# A nanobody against a DUF952 protein from Algimonas

The site on this DUF952 domain-containing protein from Algimonas mixes acidic side chains and histidines with aromatic and aliphatic ones. A binder has to cover the greasy patches without leaving the neighbouring polar groups stranded.

Target sequence: MSEITPTATTVYKILTPDEWDKVCGEGETRGSPLDRADGFIHFSTPAQLSDTLSKHFTGAGPLVLAEIPLSQLSEQDVRWEAARQGDLFPHLYGILRRDSISQHWPLHADDRGVYVLPETMSQT

Starting nanobody: QVQLVESGGGLVRTGGSLRLSCAASGSISSGFRAKWYRQAPGLQREWIATIYIEGLVKYASSVEGRFTGSRENEETVYLYLNNLEPEDTAVYYCEVTDLFTAEKYWGQGTQVTVSS

Numbering runs sequentially along each chain rather than by an antibody scheme. All structures and binding effects here are model predictions, and experiments might show otherwise. Each step makes replacements in the template, the best design so far.

## CDR2 and the histidine-bearing surface

In the I53Y variant, predicted recognition of the target is far poorer than in the template. The CDR2 isoleucine rests against L34 on a target helix, and with tyrosine the complex cannot be placed reliably. The larger ring may not fit there.

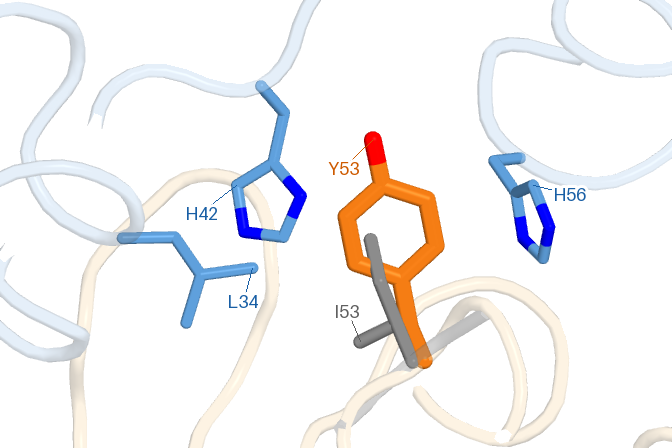
I53Y near target L34, H42 and H56, with the old side chain gray, the new one orange and target residues blue. Only one of the repeated predictions is pictured each time, with dashes for its possible hydrogen bonds; the discussion ignores those that don't recur across predictions.

Variant G55Y is predicted to be strongly affinity-lowering. This CDR2 glycine only grazes target A83 and R84, and tyrosine leaves no dependable binding mode. The loop may need glycine's backbone freedom, or simply lack room for a ring.

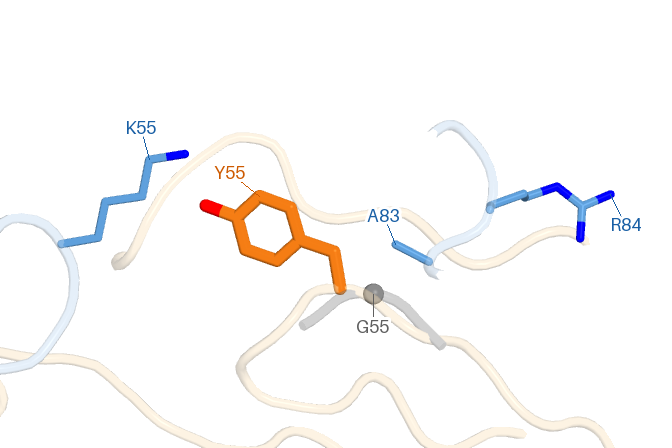
G55Y beside target K55, A83 and R84.

With Y52E, modelled binding goes down sharply. The CDR2 tyrosine lies against target D38 and F40, whereas the glutamate variant finds no convincing orientation. Losing the ring and bringing a negative charge toward D38 could both contribute.

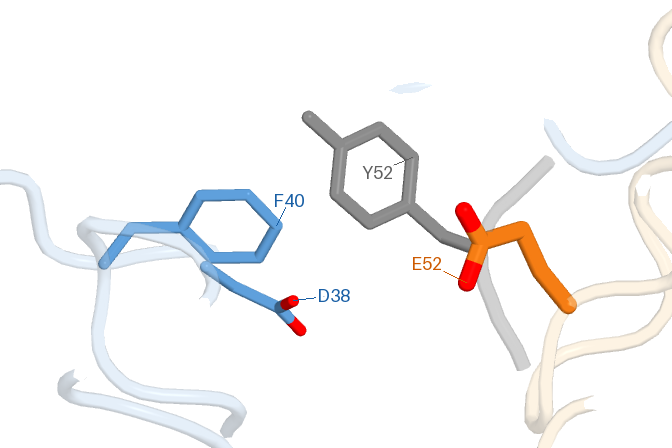
Y52E with target D38 and F40.

Evaluated computationally, E54M hurts binding badly. Binder E54, also in CDR2, hydrogen-bonds to target H42 and H91 and leans on H42 and F89. Methionine has a similar reach but no carboxylate to accept those bonds, which probably explains why its complex is poorly defined.

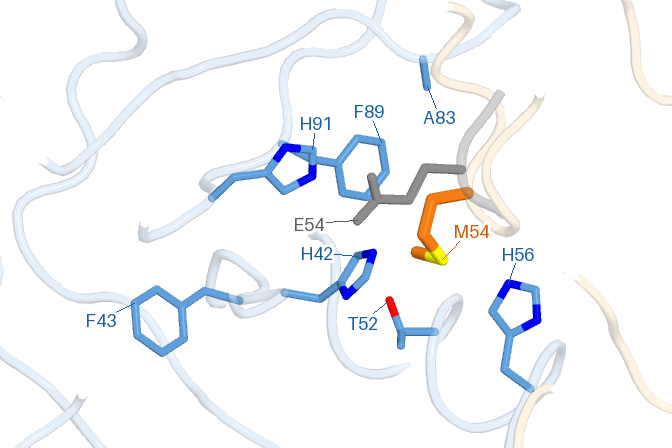
E54M among target residues including H42, F89 and H91.

In the Y52F variant, predicted recognition is poorer than in the template. Phenylalanine still meets target D38 and F40, so the contacts do not explain the loss. Only the hydroxyl is gone, suggesting that it has some role in this partly polar setting.

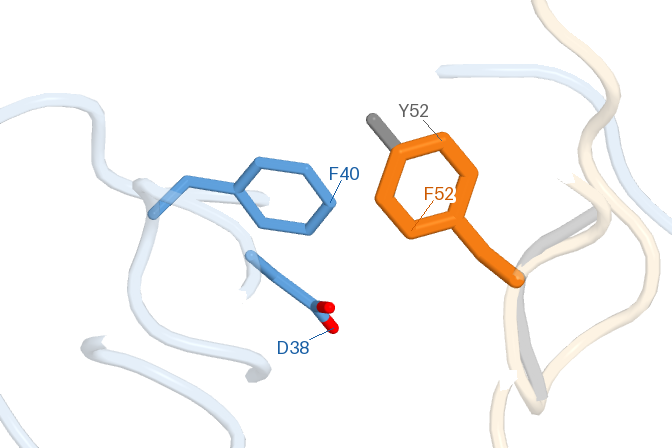
Y52F against target D38 and F40.

## The CDR3 rim, CDR2 and nearby CDR1

Variant T101A is predicted to be affinity-preserving. Threonine and alanine both just brush target P33, so this CDR3 side chain appears to contribute little. The template keeps threonine.

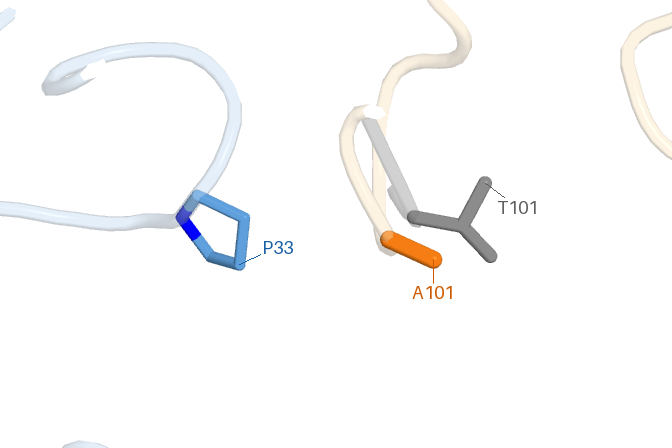
T101A next to target P33.

With E54D, modelled binding goes down. The nanobody adopts a different pose, in which aspartate no longer bonds to target H42 and H91. Instead it forms a salt bridge with target K22 and presses against the like-charged D18. A carboxylate on a chain one methylene shorter probably cannot reach the histidines.

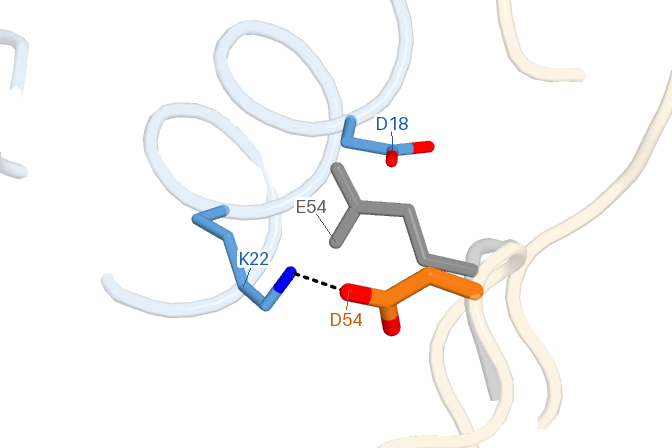
E54D with target D18 and K22, the old binder laid onto the new pose.

In the computed evaluation, R33V/Y52P hurts binding severely. Binder R33, in CDR1, forms a salt bridge with target D38, while Y52 covers D38 and F40. The variant gives up both the positive charge and the ring, and no trustworthy complex emerges. The cost cannot be divided between the two replacements.

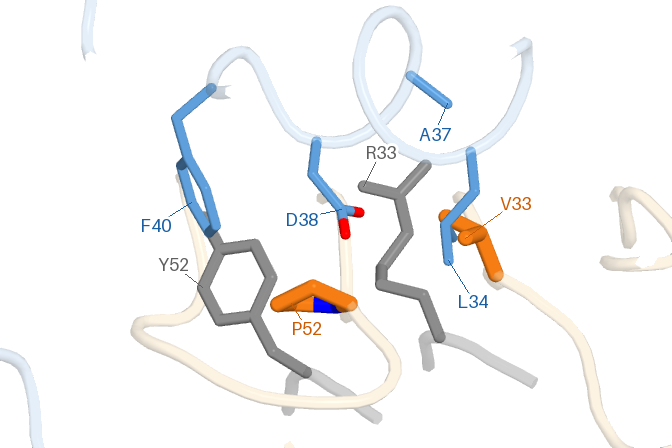
R33V/Y52P near target L34, A37, D38 and F40.

In the Y52R variant, predicted recognition is far poorer than in the template. Arginine could in principle pair with target D38, yet the model settles on no clear arrangement. A complementary charge seems to be no substitute for a ring against F40.

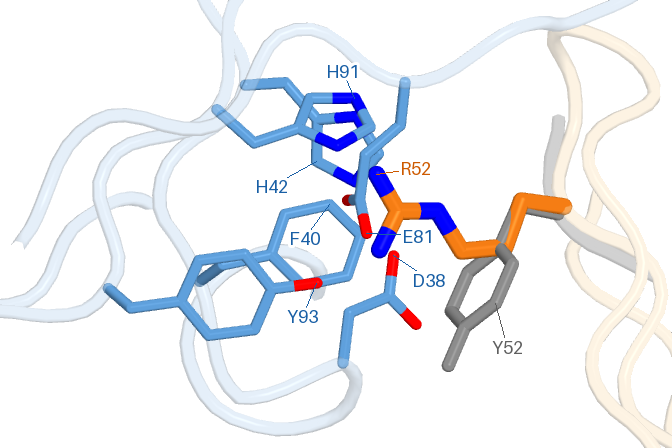
Y52R laid onto the earlier design's pose, near target D38, F40 and H42.

Variant L56V is predicted to be affinity-enhancing. The CDR2 leucine touches E81 and A82 on a target strand, and valine keeps both while adding A83. The shorter, β-branched side chain may sit more snugly along these small residues. L56V enters the template.

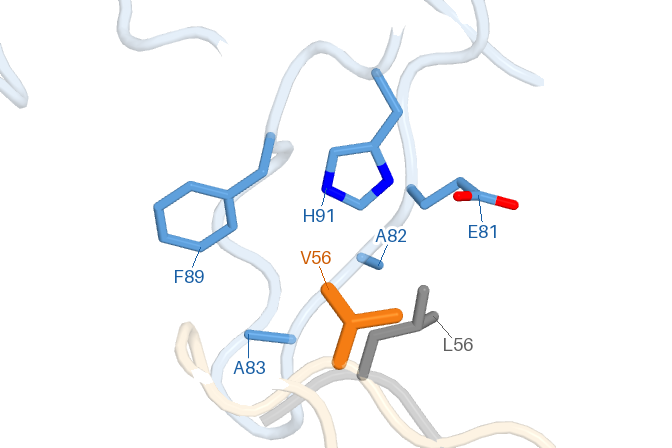
L56V beside target E81, A82 and A83.

With R33D/K58R, modelled binding drops steeply. Binder R33 pairs with target D38. Binder K58, in CDR2, forms a salt bridge with target E81 and a hydrogen bond with Y93, although the like-charged R79 is close. The variant has no reliable placement. Setting aspartate opposite D38 is a plausible cause, but the bulkier arginine at 58 may share the blame.

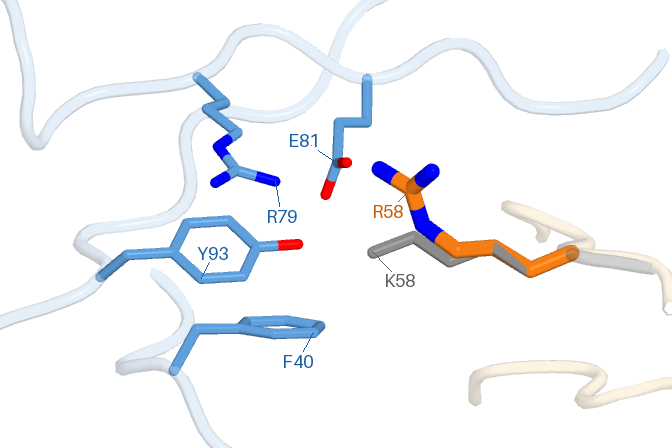
K58R laid onto the earlier design's pose, with target F40, R79, E81 and Y93.

By computation, Y52L hurts binding greatly. Leucine is hydrophobic but lacks the flat face that tyrosine offers target D38 and F40, and the complex becomes uncertain. Hydrophobicity alone does not appear to be enough here.

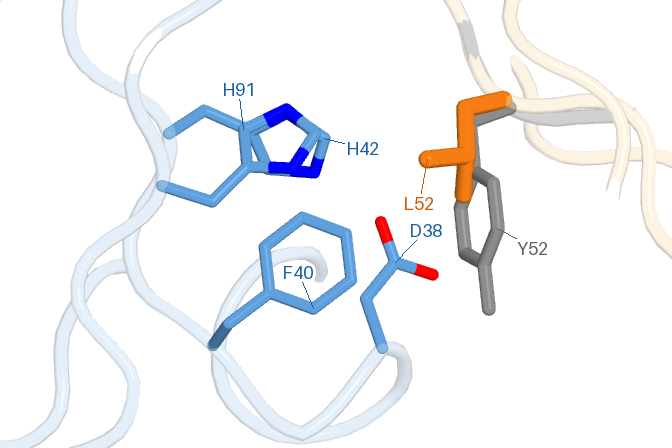
Y52L laid onto the earlier design's pose, near target D38, F40, H42 and H91.

## The L34, H56 and F57 patch and its neighbours

In the L99Y variant, predicted recognition is about equal to that of the template. The CDR3 leucine contacts target L34 and H56, and tyrosine extends this to F57. The added contact brings no clear benefit, so leucine stays.

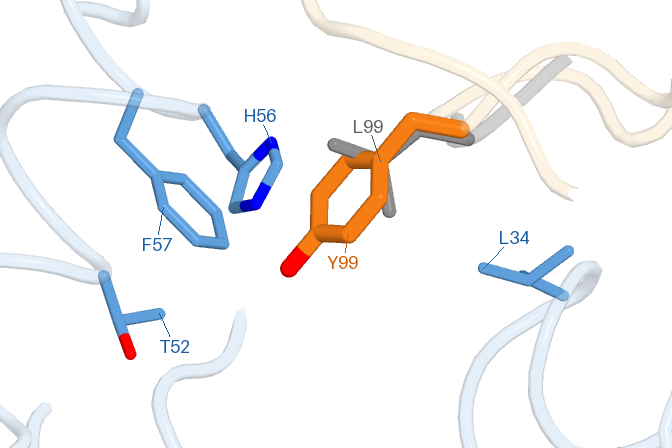
L99Y with target L34, T52, H56 and F57.

Variant Y52G/D98I is predicted to be strongly affinity-lowering. Glycine removes the side chain covering target D38 and F40, while isoleucine replaces a CDR3 aspartate that only skims target L34. No credible binding mode remains. Earlier results at binder position 52 make the missing ring a likely cause, though D98I is not tested alone.

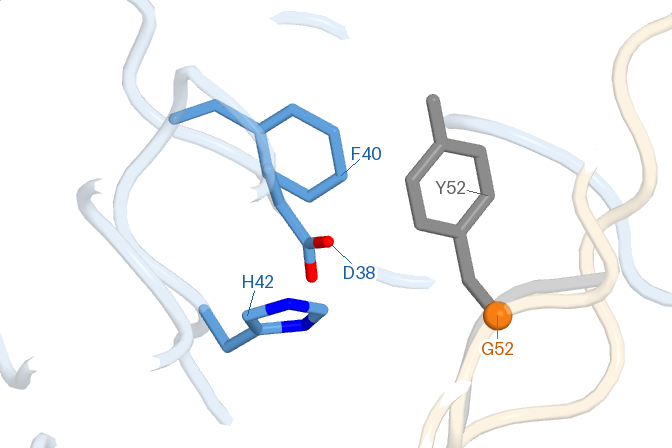
Y52G near target D38, F40 and H42.

With L99F, modelled binding goes up. Phenylalanine keeps leucine's contacts with target L34 and H56 and adds F57, although binder I53 loses touch with L34. Tyrosine reaches the same residues without a gain, so its hydroxyl may carry a burial cost that the plain ring avoids. L99F joins L56V in the template.

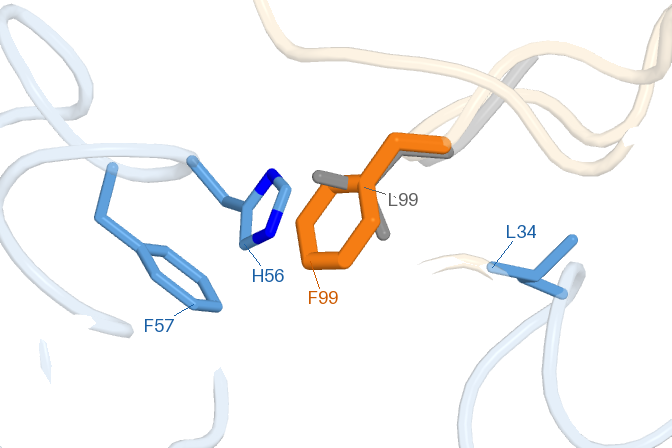
L99F against target L34, H56 and F57.

Evaluated in the model, S30G/T97A helps binding. In CDR1, glycine keeps the backbone hydrogen bond to target H56 but gives up serine's packing against it. In CDR3, alanine only grazes target L34, where threonine makes fuller contact.

Elsewhere, binder R33 gains contact with L34 as F99 loses it, and binder Y52 and E54 pick up packing against target H42. Smaller side chains may let the loops settle differently, but neither replacement can be credited alone. Both are carried into the template.

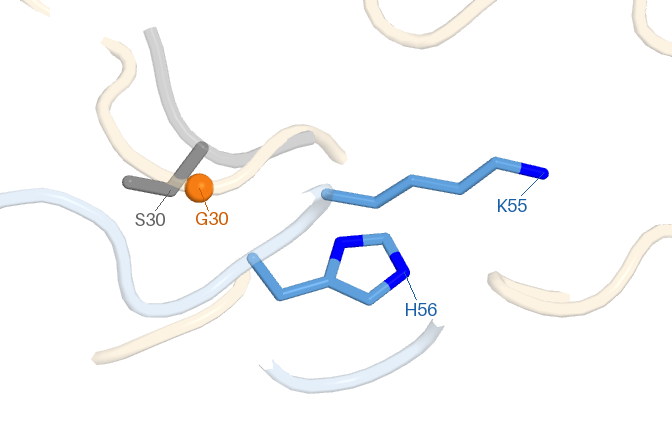
S30G beside target K55 and H56.

In the G30Q variant, predicted recognition roughly matches that of the template. Glutamine retains the backbone bond to target H56, lies against that residue and adds a hydrogen bond to the backbone of target T58. Meanwhile binder F100 loses contact with target A60. The gains and the loss may offset each other, and glycine stays.

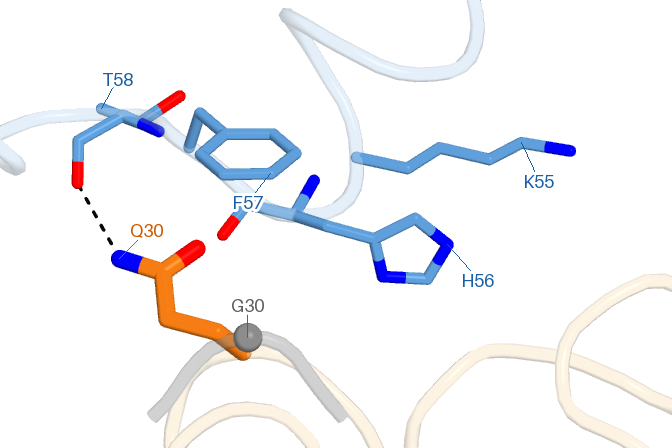
G30Q with target K55, H56, F57 and T58.

Variant F99R is predicted to be affinity-lowering. Arginine still touches target H56 and F57, but the binder's framework residue E74 loses contact with H56. A flexible, charged side chain probably suits these two rings less well than phenylalanine does.

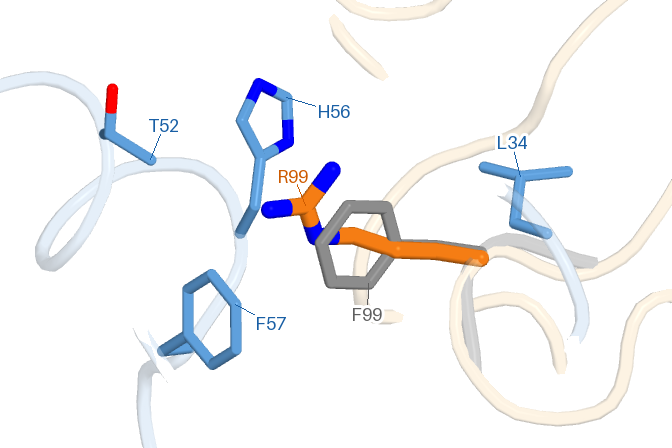
F99R near target L34, T52, H56 and F57.

With E54G, modelled binding falls a long way. Glycine can supply neither the hydrogen bonds to target H42 and H91 nor the contact with F89, and the model cannot place the nanobody with any assurance. Together with the methionine and aspartate results, this suggests that both glutamate's carboxylate and its length matter.

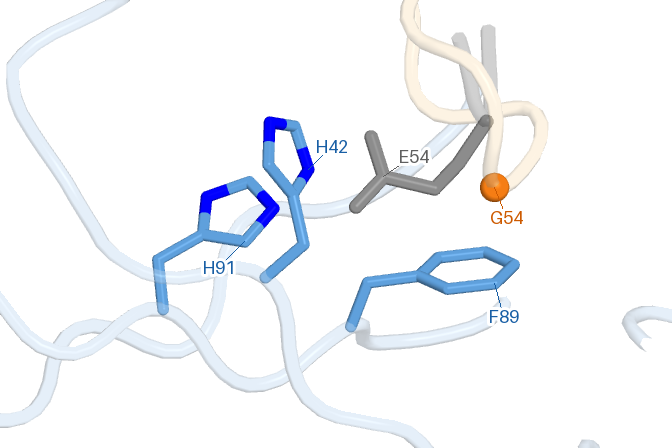
E54G with target H42, F89 and H91.

## The assembled interface

The best design carries S30G/L56V/T97A/L99F. It is predicted to bind far better than the starting nanobody, and its interface is modelled with confidence.

Final nanobody: QVQLVESGGGLVRTGGSLRLSCAASGSISGGFRAKWYRQAPGLQREWIATIYIEGVVKYASSVEGRFTGSRENEETVYLYLNNLEPEDTAVYYCEVADFFTAEKYWGQGTQVTVSS

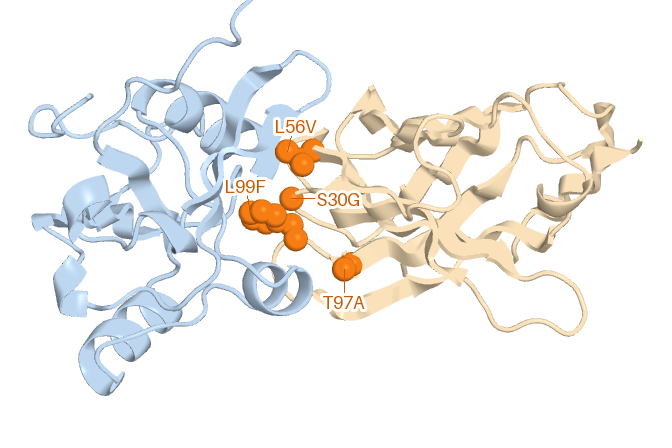
The whole final complex, with the target pale blue, the binder pale orange and side chains that differ from the start as orange spheres.

The predictions favor an interface built around CDR2. Binder position 54 calls for glutamate, which bonds to target H42 and H91 and rests on F89. Position 52 calls for tyrosine over target D38, F40 and H42, with phenylalanine a weaker substitute and non-aromatic residues far worse. On either side, binder R33 pairs with target D38, and binder K58 with target E81 and Y93. Both are worth keeping, although they are only replaced in combinations.

Nonpolar contacts complete the site. The predictions prefer valine to leucine at binder position 56, along the target strand. They prefer phenylalanine at 99, against target H56 and F57, with binder F100 alongside. Small residues at 30 and 97 are favored as a pair, while glutamine at 30 and alanine at 101 are tolerated.

The changes to avoid, on these predictions, are tyrosine at binder positions 53 or 55, arginine at 99, loss of the ring at 52, and any shortening or neutralizing of E54.